# An antibody Fv against a bacterial DUF427 protein, swap by swap

The target is a bacterial DUF427 domain-containing protein: MTAPGHPHAIHIEPNPNRVRVMFNGTVIADTRRALVLREGPLPPAQYIPREDVAMAFLRPTTHSTHCPFKGDASYFTVSVDGRTAENAVWTYQAPLLAVADIKDYVAFYPEKMDAIEELPPSA

The starting Fv, with VH and VL each numbered sequentially: VH: QVELVQSGAEVKKPGESLKISCKGSGYSEYGLTLGWVRQAPGKGLEWMGIISVRIGMIRYSPSFQGQVTISADKSISTAYLQWSSLKASDTAMYYCARLVFLIKGGYFDYWGQGTLVTVSS VL: DIALTQPASVSGSPGQSITISCTGTSSDFDDYYLVSWYQQHPGKAPKLMIYENSERASGVSNRFSGSKSGNTASLTISGLQAEDEADYYCSSFSNSRERAVFGGGTKLTVL

Here is the predicted structure of the unmutated complex.
Amino acid sequence: MTAPGHPHAIHIEPNPNRVRVMFNGTVIADTRRALVLREGPLPPAQYIPREDVAMAFLRPTTHSTHCPFKGDASYFTVSVDGRTAENAVWTYQAPLLAVADIKDYVAFYPEKMDAIEELPPSA
Amino acid sequence: QVELVQSGAEVKKPGESLKISCKGSGYSEYGLTLGWVRQAPGKGLEWMGIISVRIGMIRYSPSFQGQVTISADKSISTAYLQWSSLKASDTAMYYCARLVFLIKGGYFDYWGQGTLVTVSS
Amino acid sequence: DIALTQPASVSGSPGQSITISCTGTSSDFDDYYLVSWYQQHPGKAPKLMIYENSERASGVSNRFSGSKSGNTASLTISGLQAEDEADYYCSSFSNSRERAVFGGGTKLTVL
């Protein structure tokens, strides 16, 4: 019996819904296998398996950040038809154990995308 | 609802190999992290290591690194603890427990019933 | 690595309150470590009693309470009953170091 929603809890659960990411008129991710990371009261983060991402639009960068609970994130810039969103995508290639399940998944900053849609599973 | 069910007691001789198991039920396969805890006869609890069952990511206690092997089979939500060559000093009760993560820490909210391993010459 | 030190034993009479201490060896124990407490009756698996220093696990009597101040966590059992006679372990897990530790355990005797 876990305590989802606990103010200090960290947990990962599958998103039953379809998640799509839109940038410059293109669907750059479309998945039914997203994982939702919940870190206490923070808004949930959508983590998308790379198999469901149009990785050709993503260019790795040298930007890196550190989270004491997740480890080191590395980043991609999104580029579609000449429009770019710099360091708009992050990933954990060597996550800490608390978030092991998001290893090599990617997450998108919503404010740098045209949309991140969550649709019913039948859509 | 949630359960951790461990394999049965074992009586072994020094030098023999052994693999014991811990099966989780009632858990999502995502975020299932299981720890192994040893308790020698009349002694306290010792943490041995933990594994993320779906990913197979392992962390060992420094005291047990190289002494045992932890593994998992995610298709059946099962973690394993394994010795290639048992010693008499491996005689102990072995518990598995589910680790729940918090931002600053974690705790073991459910425990298996334990597996008694007896190694005697 | 942090070590957790507990007294080897404590005792009390039915109806009394007792406190079991758990002292961390690291100066950052207060800020960076959360403590959980486990009860173990003879021949039984440990049972979670308290997590996150002071949160009671589901189904645990409100006679059990936890606190932490400075380098010491405490488990307090009020209204002591015969069935409280057991071994008690404190524990902490560090996310950043990815390591758990248990205290040496405290045998509670109810006289």
């Amino acid at each position: 019996m876990t305590a989802p929603g606990h103010p200090h809890a960290i947990h990962i659960e599958p998103n039953p819904n379809r998640v799509r990411v839109m940038f410059n008129g293109t669907v750059i991710a479309d998945t039914r296998r997203a994982l939702v990371l919940r870190e206490g009261p923070l808004p949930p983060a959508q983590y998308i398996p790379r198999e469901d991402v149009a990785m050709a639009f993503l260019r790795p960068t040298t930007h890196s950040t550190h989270c004491p609970f997740k480890g080191d994130a590395s980043y991609f810039t999104v580029s579609v038809d000449g429009r770019t969103a710099e360091n708009a995508v992050w990933t954990y290639q060597a996550p800490l154990l608390a978030v092991a399940d998001i290893k090599d998944y990617v997450a998108f900053y919503p404010e740098k995308m045209d949309a991140i849609e969550e649709l019913p599973p039948s859509a | 609802q949630v359960e951790l069910v461990q394999s049965g007691a074992e009586v072994k001789k020094p030098g023999e190999s052994l693999k014991i198991s811990c099966k989780g039920s009632g858990y999502s396969e995502y975020g299932l992290t299981l720890g192994w805890v040893r308790q020698a006869p009349g002694k306290g609890l010792e943490w041995m290591g933990i594994i993320s069952v779906r990913i197979g990511m392992i962390r060992y206690s420094p005291s047990f690194q190289g002494q045992v092997t932890i593994s998992a089979d995610k298709s059946i939500s099962t973690a394993y603890l394994q010795w290639s060559s048992l010693k008499a000093s491996d005689t102990a009760m072995y518990y598995c427990a589910r680790l729940v993560f918090l931002i600053k820490g974690g705790y073991f909210d459910y425990w298996g019933q334990g597996t008694l391993v007896t190694v005697s010459s | 690595d942090i070590a957790l030190t507990q007294p080897a034993s404590v005792s009390g009479s039915p109806g009394q309150s007792i406190t079991i201490s758990c002292t961390g060896t690291s100066s950052d124990f207060d800020d960076y470590y959360l403590v959980s407490w486990y009860q173990q009756h003879p021949g039984k698996a440990p049972k979670l009693m308290i997590y996150e220093n002071s949160e009671r696990a589901s189904g645990v009597s409100n006679r059990f309470s936890g606190s932490k101040s400075g380098n010491t966590a405490s488990l307090t059992i009020s209204g002591l009953q015969a069935e409280d006679e057991a071994d008690y372990y404190c524990s902490s897990f560090s996310n950043s170091r990815e390591r758990a530790v248990f205290g040496g355990g405290t045998k509670l005797t109810v006289l």

Every structure and effect described here is a computer prediction rather than a measurement.

## The VH loops and target Asp101

Q: VH Gly31, in CDR-H1, hydrogen-bonds through its backbone to target Asp101. Is it true that G31Q would leave predicted binding unaffected?

A: No, predicted binding rises, and this mutant becomes the incumbent, the design to beat. VH Gln31 keeps the bond to Asp101, rests against target His11 and Ile12, and hydrogen-bonds to the target backbone at Ile10, Ile12 and Ala98. Its long, polar side chain probably helps by tying a target strand and a nearby loop to the antibody, outweighing a lost contact between VH Tyr110 and target Met1.

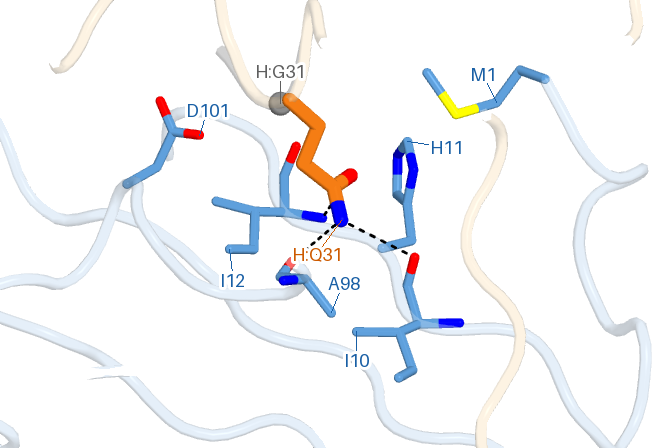
VH G31Q near target Ile10, His11, Ile12, Ala98 and Asp101, with the old residue in gray, the new one in orange and the target's residues in blue. In every panel, a dashed line is a polar contact in that particular model; the text counts only contacts that most of the models share.

Q: VH Arg54 forms a salt bridge with target Asp101 and hydrogen-bonds to its backbone, while VH Arg98 touches target Met1. Is the incumbent improved by R54A together with R98E?

A: It appears not; predicted binding worsens sharply. Both new residues only graze the target, and VH Gln31 loses its bonds to target Ile10, Ala98 and Asp101. The missing salt bridge is a plausible cause, although this mutant cannot separate the two swaps.

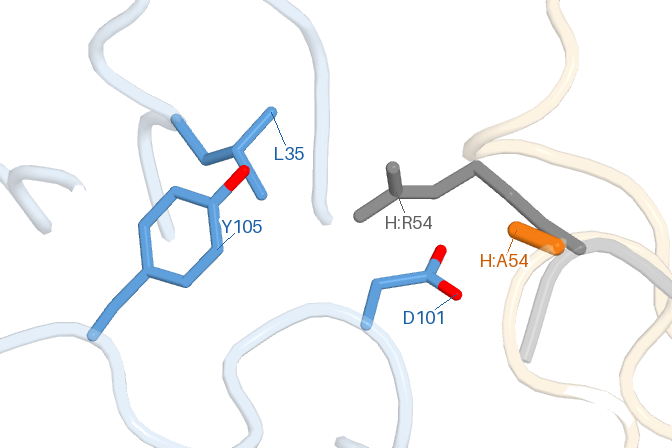
VH R54A with target Leu35, Asp101 and Tyr105.

## Along the target loop from Leu97 to Asp101

Q: VL Phe93, in CDR-L3, has no consistent contact with the target. Is the Fv predicted to bind better with F93Y?

A: Yes, better, and the swap joins the incumbent. VL Tyr93 just brushes target Leu97, and a hydrogen bond appears between the backbones of VH Phe101 and target Ile10. The added hydroxyl may help settle the neighbouring loops, since so light a contact explains little by itself.

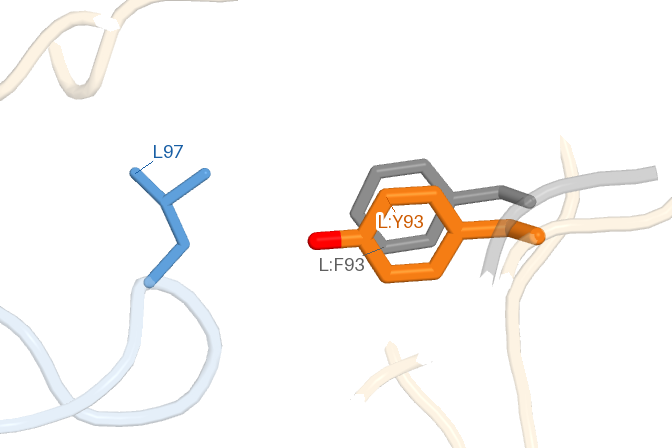
VL F93Y beside target Leu97.

Q: VH Arg54, in CDR-H2, holds target Asp101 by both side chain and backbone. Does the lone R54G mutant bind more tightly than the incumbent in the prediction?

A: No; modelled binding is much weaker. VH Gly54 hardly reaches Asp101, and VH Gln31 loses its bonds to target Ile10 and Ile12 and its contact with His11. The arginine's charge pairing probably anchors this region, though glycine could also loosen the loop.

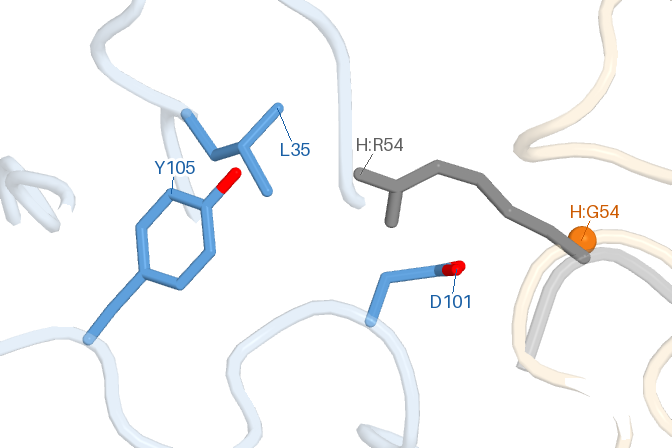
VH R54G with target Leu35, Asp101 and Tyr105.

Q: VH Ile55 lies against target Ala100 and Asp101. How does predicted affinity change with I55A?

A: Predicted affinity falls. VH Ala55 reaches only Ala100, while VH Gln31 gives up its packing against target Ile12 and its bonds to Ala98 and Asp101. Isoleucine's bulk likely fills space along the target loop and helps keep CDR-H1 seated.

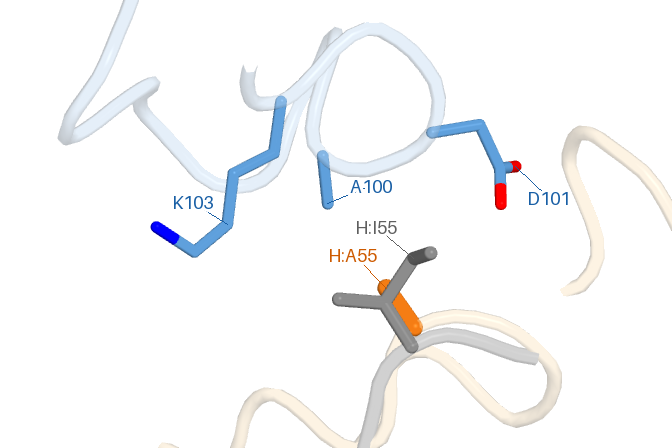
VH I55A with target Ala100, Asp101 and Lys103.

## CDR-H1 and CDR-L3

Q: VH Gln31 links the target's Ile10 to Ile12 strand with Ala98 and Asp101, and VL Asn95 rests on target Phe69. Are VH Q31N and VL N95V together expected to increase affinity?

A: No; a decrease is expected. VL Val95 still meets Phe69. VH Asn31 keeps its hold on target Ile12 and Asp101 but lets go of Ile10, His11 and Ala98. An amide on a side chain one carbon shorter may simply lack the reach, though the valine could share the blame.

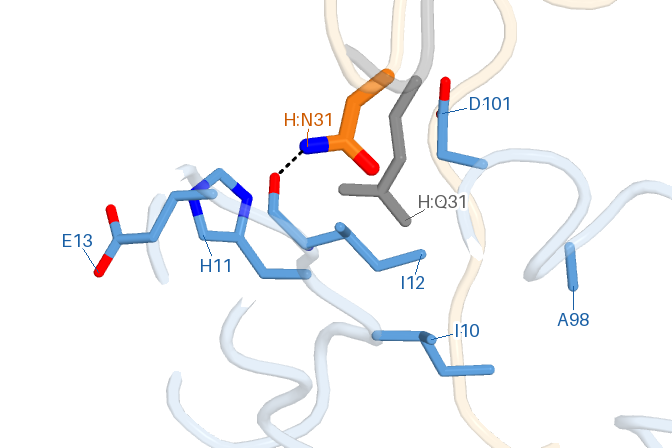
VH Q31N with target Ile10 through Glu13, Ala98 and Asp101.

Q: VL Tyr93 makes glancing contact with target Leu97. Is it true that Y93E would leave predicted binding unaffected?

A: No, predicted binding drops. VL Glu93 finds no lasting partner on the target. VH Phe101 loses both its backbone bond and its packing with target Ile10, although VH Leu102 picks up target Thr2. An aromatic ring here may support the surrounding loops better than a flexible, charged side chain does.

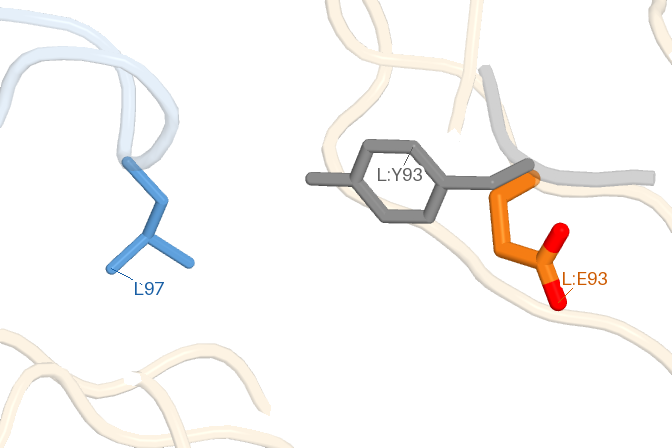
VL Y93E beside target Leu97.

Q: VH Tyr30 sits against target Pro14, Leu35 and Asp101. Is the incumbent improved by Y30F?

A: It appears not; predicted binding is about the same, so tyrosine stays. VH Phe30 touches the same residues, suggesting that the ring does the work and the hydroxyl is dispensable. Elsewhere, VL Glu52 loses its hydrogen bond to target His6 at no evident cost.

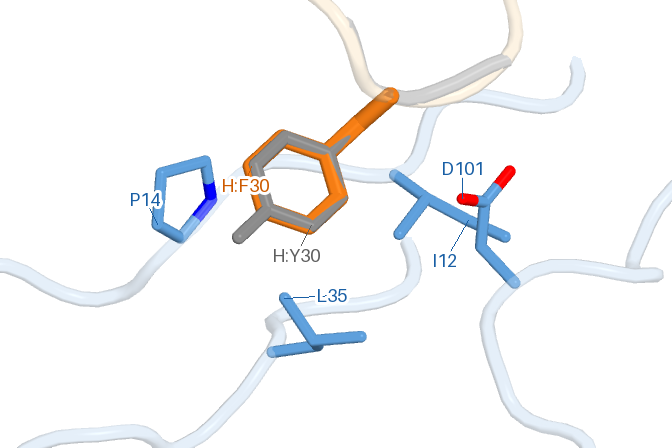
VH Y30F with target Ile12, Pro14, Leu35 and Asp101.

## Around the target's N-terminal stretch

Q: VH Arg98, at the base of CDR-H3, touches target Met1, while VL Tyr32, in CDR-L1, makes no stable target contact. Is the Fv predicted to bind better with VH R98W plus VL Y32D?

A: Yes, better, and both swaps carry forward. Neither new residue consistently touches the target. VH Leu102 gains contact with target Thr2, but VH Gln31 loses its bond to target Ala98, and VH Phe101 parts from target Ile10. These contacts do not explain the gain, and neither swap can claim it alone. They do suggest that Phe101's backbone bond is not essential.

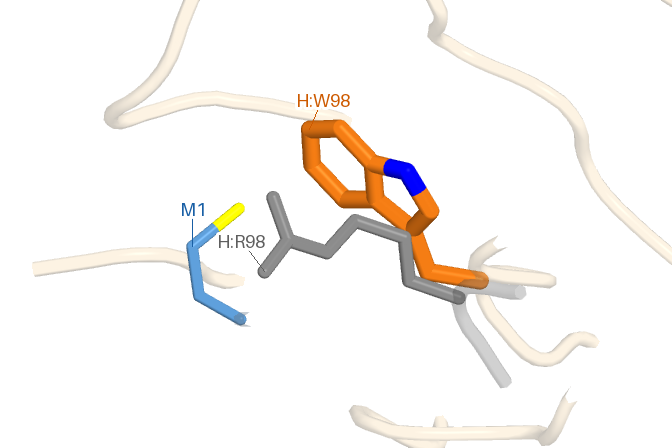
VH R98W with target Met1.

Q: VH Gln31 now bonds to target Ile10, Ile12 and Asp101 and leans on His11 and Ile12. Is the Q31W mutant predicted to bind more tightly than the incumbent?

A: No; predicted binding is far weaker. VH Trp31 lies against target Pro4 and His11 and still bonds to the Ile12 backbone, but the bonds to Ile10 and Asp101 are gone. The bulky indole can donate a hydrogen bond, yet seems a poor substitute for a slim amide that both donates and accepts.

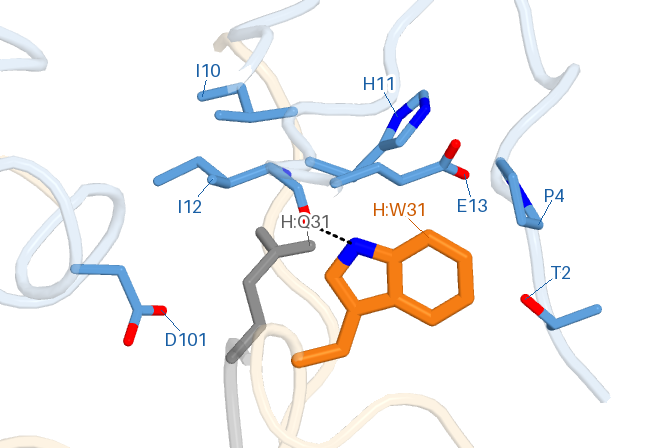
VH Q31W with target Pro4, Ile10, His11, Ile12 and Asp101.

## Target Leu97 and the neighbouring strand

Q: VL Glu98, in CDR-L3, nestles against target Leu96 and Leu97 and hydrogen-bonds to the Leu97 backbone. What happens to predicted affinity with E98L?

A: Predicted affinity falls steeply. The mutant cannot be placed reliably on the target, so its contacts are unknown. Leucine might seem a natural match for two leucines, but its side chain cannot accept a hydrogen bond, which is probably what glutamate contributes here.

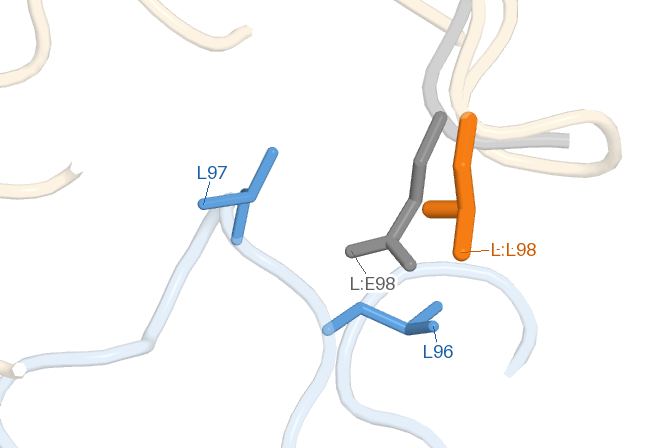
VL E98L, overlaid on the incumbent's pose, with target Leu96 and Leu97.

Q: VH Phe101, in CDR-H3, covers target Leu97 and Ala98, and VL Tyr93 skims that same leucine. Are VH F101R and VL Y93R together expected to increase affinity?

A: No; a large decrease is expected. The modelled complex is too uncertain to read contacts from. Trading two aromatic rings for positive charges likely suits this hydrophobic patch poorly, but each swap's share is unknown.

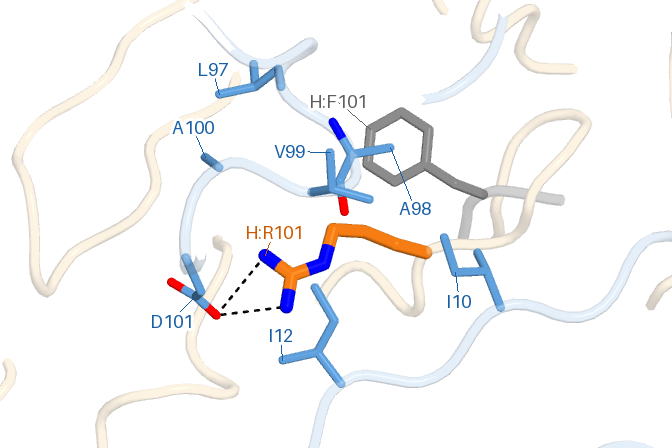
VH F101R with target Ile10, Ile12 and Leu97 through Asp101.

Q: VH Gln31 reaches target Ile10, His11 and Ile12, with its backbone bonded to Asp101. Is it true that Q31S would leave predicted binding unaffected?

A: No, predicted binding drops a long way. VH Ser31 loses the strand and retains only a faint contact with Asp101. Farther off, VH Tyr27 leaves target Met1, VH Met57 leaves target Pro95, and VL Glu52 loses its bond to target His6. Serine is polar but apparently too short to span the gap.

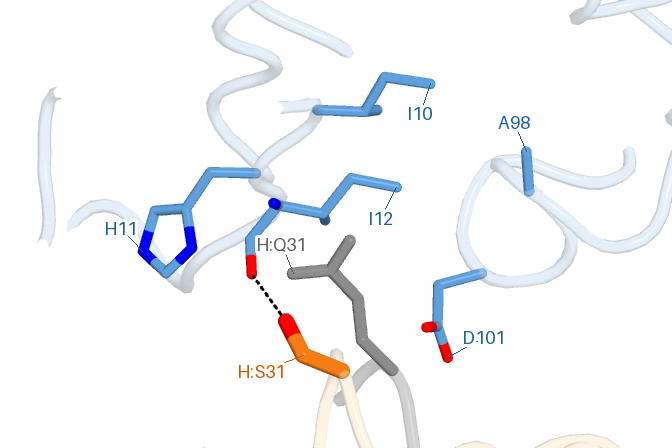
VH Q31S with target Ile10, His11, Ile12, Ala98 and Asp101.

Q: VH Arg59, in CDR-H2, rests against target Leu97. Is the incumbent improved by R59K?

A: It appears not; predicted binding is essentially unchanged, and arginine stays. VH Lys59 meets Leu97 too, probably because either side chain offers the leucine a similar hydrocarbon stem.

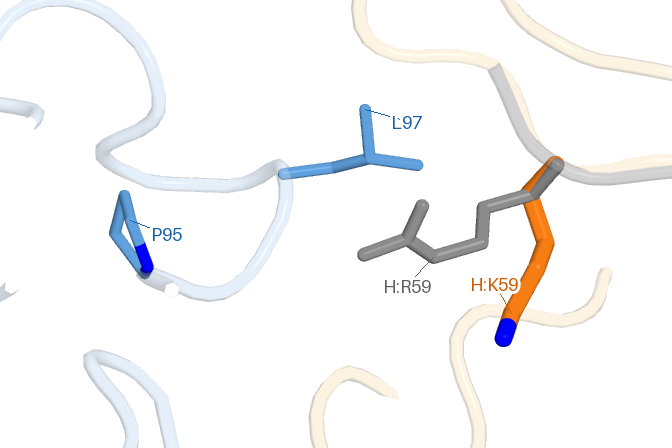
VH R59K with target Pro95 and Leu97.

## The whole interface

The best design of the series combines VH G31Q and R98W with VL Y32D and F93Y, and its predicted binding is far better than that of the starting Fv.

Its sequence: VH: QVELVQSGAEVKKPGESLKISCKGSGYSEYQLTLGWVRQAPGKGLEWMGIISVRIGMIRYSPSFQGQVTISADKSISTAYLQWSSLKASDTAMYYCAWLVFLIKGGYFDYWGQGTLVTVSS VL: DIALTQPASVSGSPGQSITISCTGTSSDFDDDYLVSWYQQHPGKAPKLMIYENSERASGVSNRFSGSKSGNTASLTISGLQAEDEADYYCSSYSNSRERAVFGGGTKLTVL

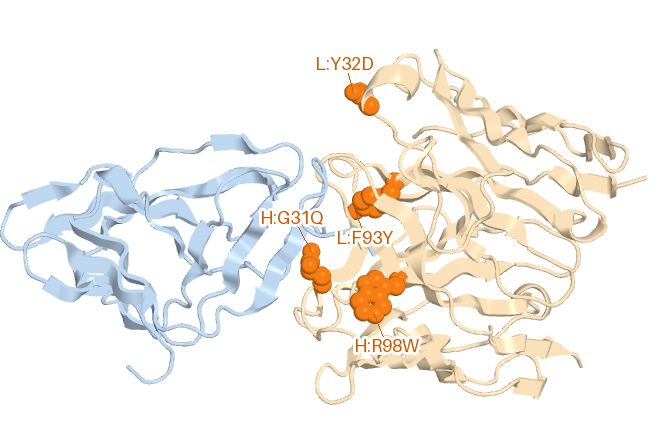
The final complex, with the target in pale blue, the Fv in pale orange and the side chains that differ from the start as orange spheres.

The predictions favor a binder that holds both the target's Ile10 to Ile12 strand and its Leu96 to Asp101 loop. Three polar side chains stand out: glutamine at VH 31 to reach the strand's backbone, arginine at VH 54 to pair with target Asp101, and glutamate at VL 98 to bond with the backbone of target Leu97.

Around them, the predictions favor hydrophobic bulk at VH 55, an aromatic ring at VH 30 and tyrosine at VL 93. VH Phe101 probably belongs in this group, though it is changed only alongside another swap. VH Trp98 and VL Asp32 are likewise supported only as a pair, while VH 59 accepts arginine or lysine.

The swaps to avoid, on these predictions, are those that shorten or greatly enlarge VH 31, trim VH 54 or 55, put a charge at VL 93, or trade the hydrogen bond at VL 98 for a purely hydrophobic side chain.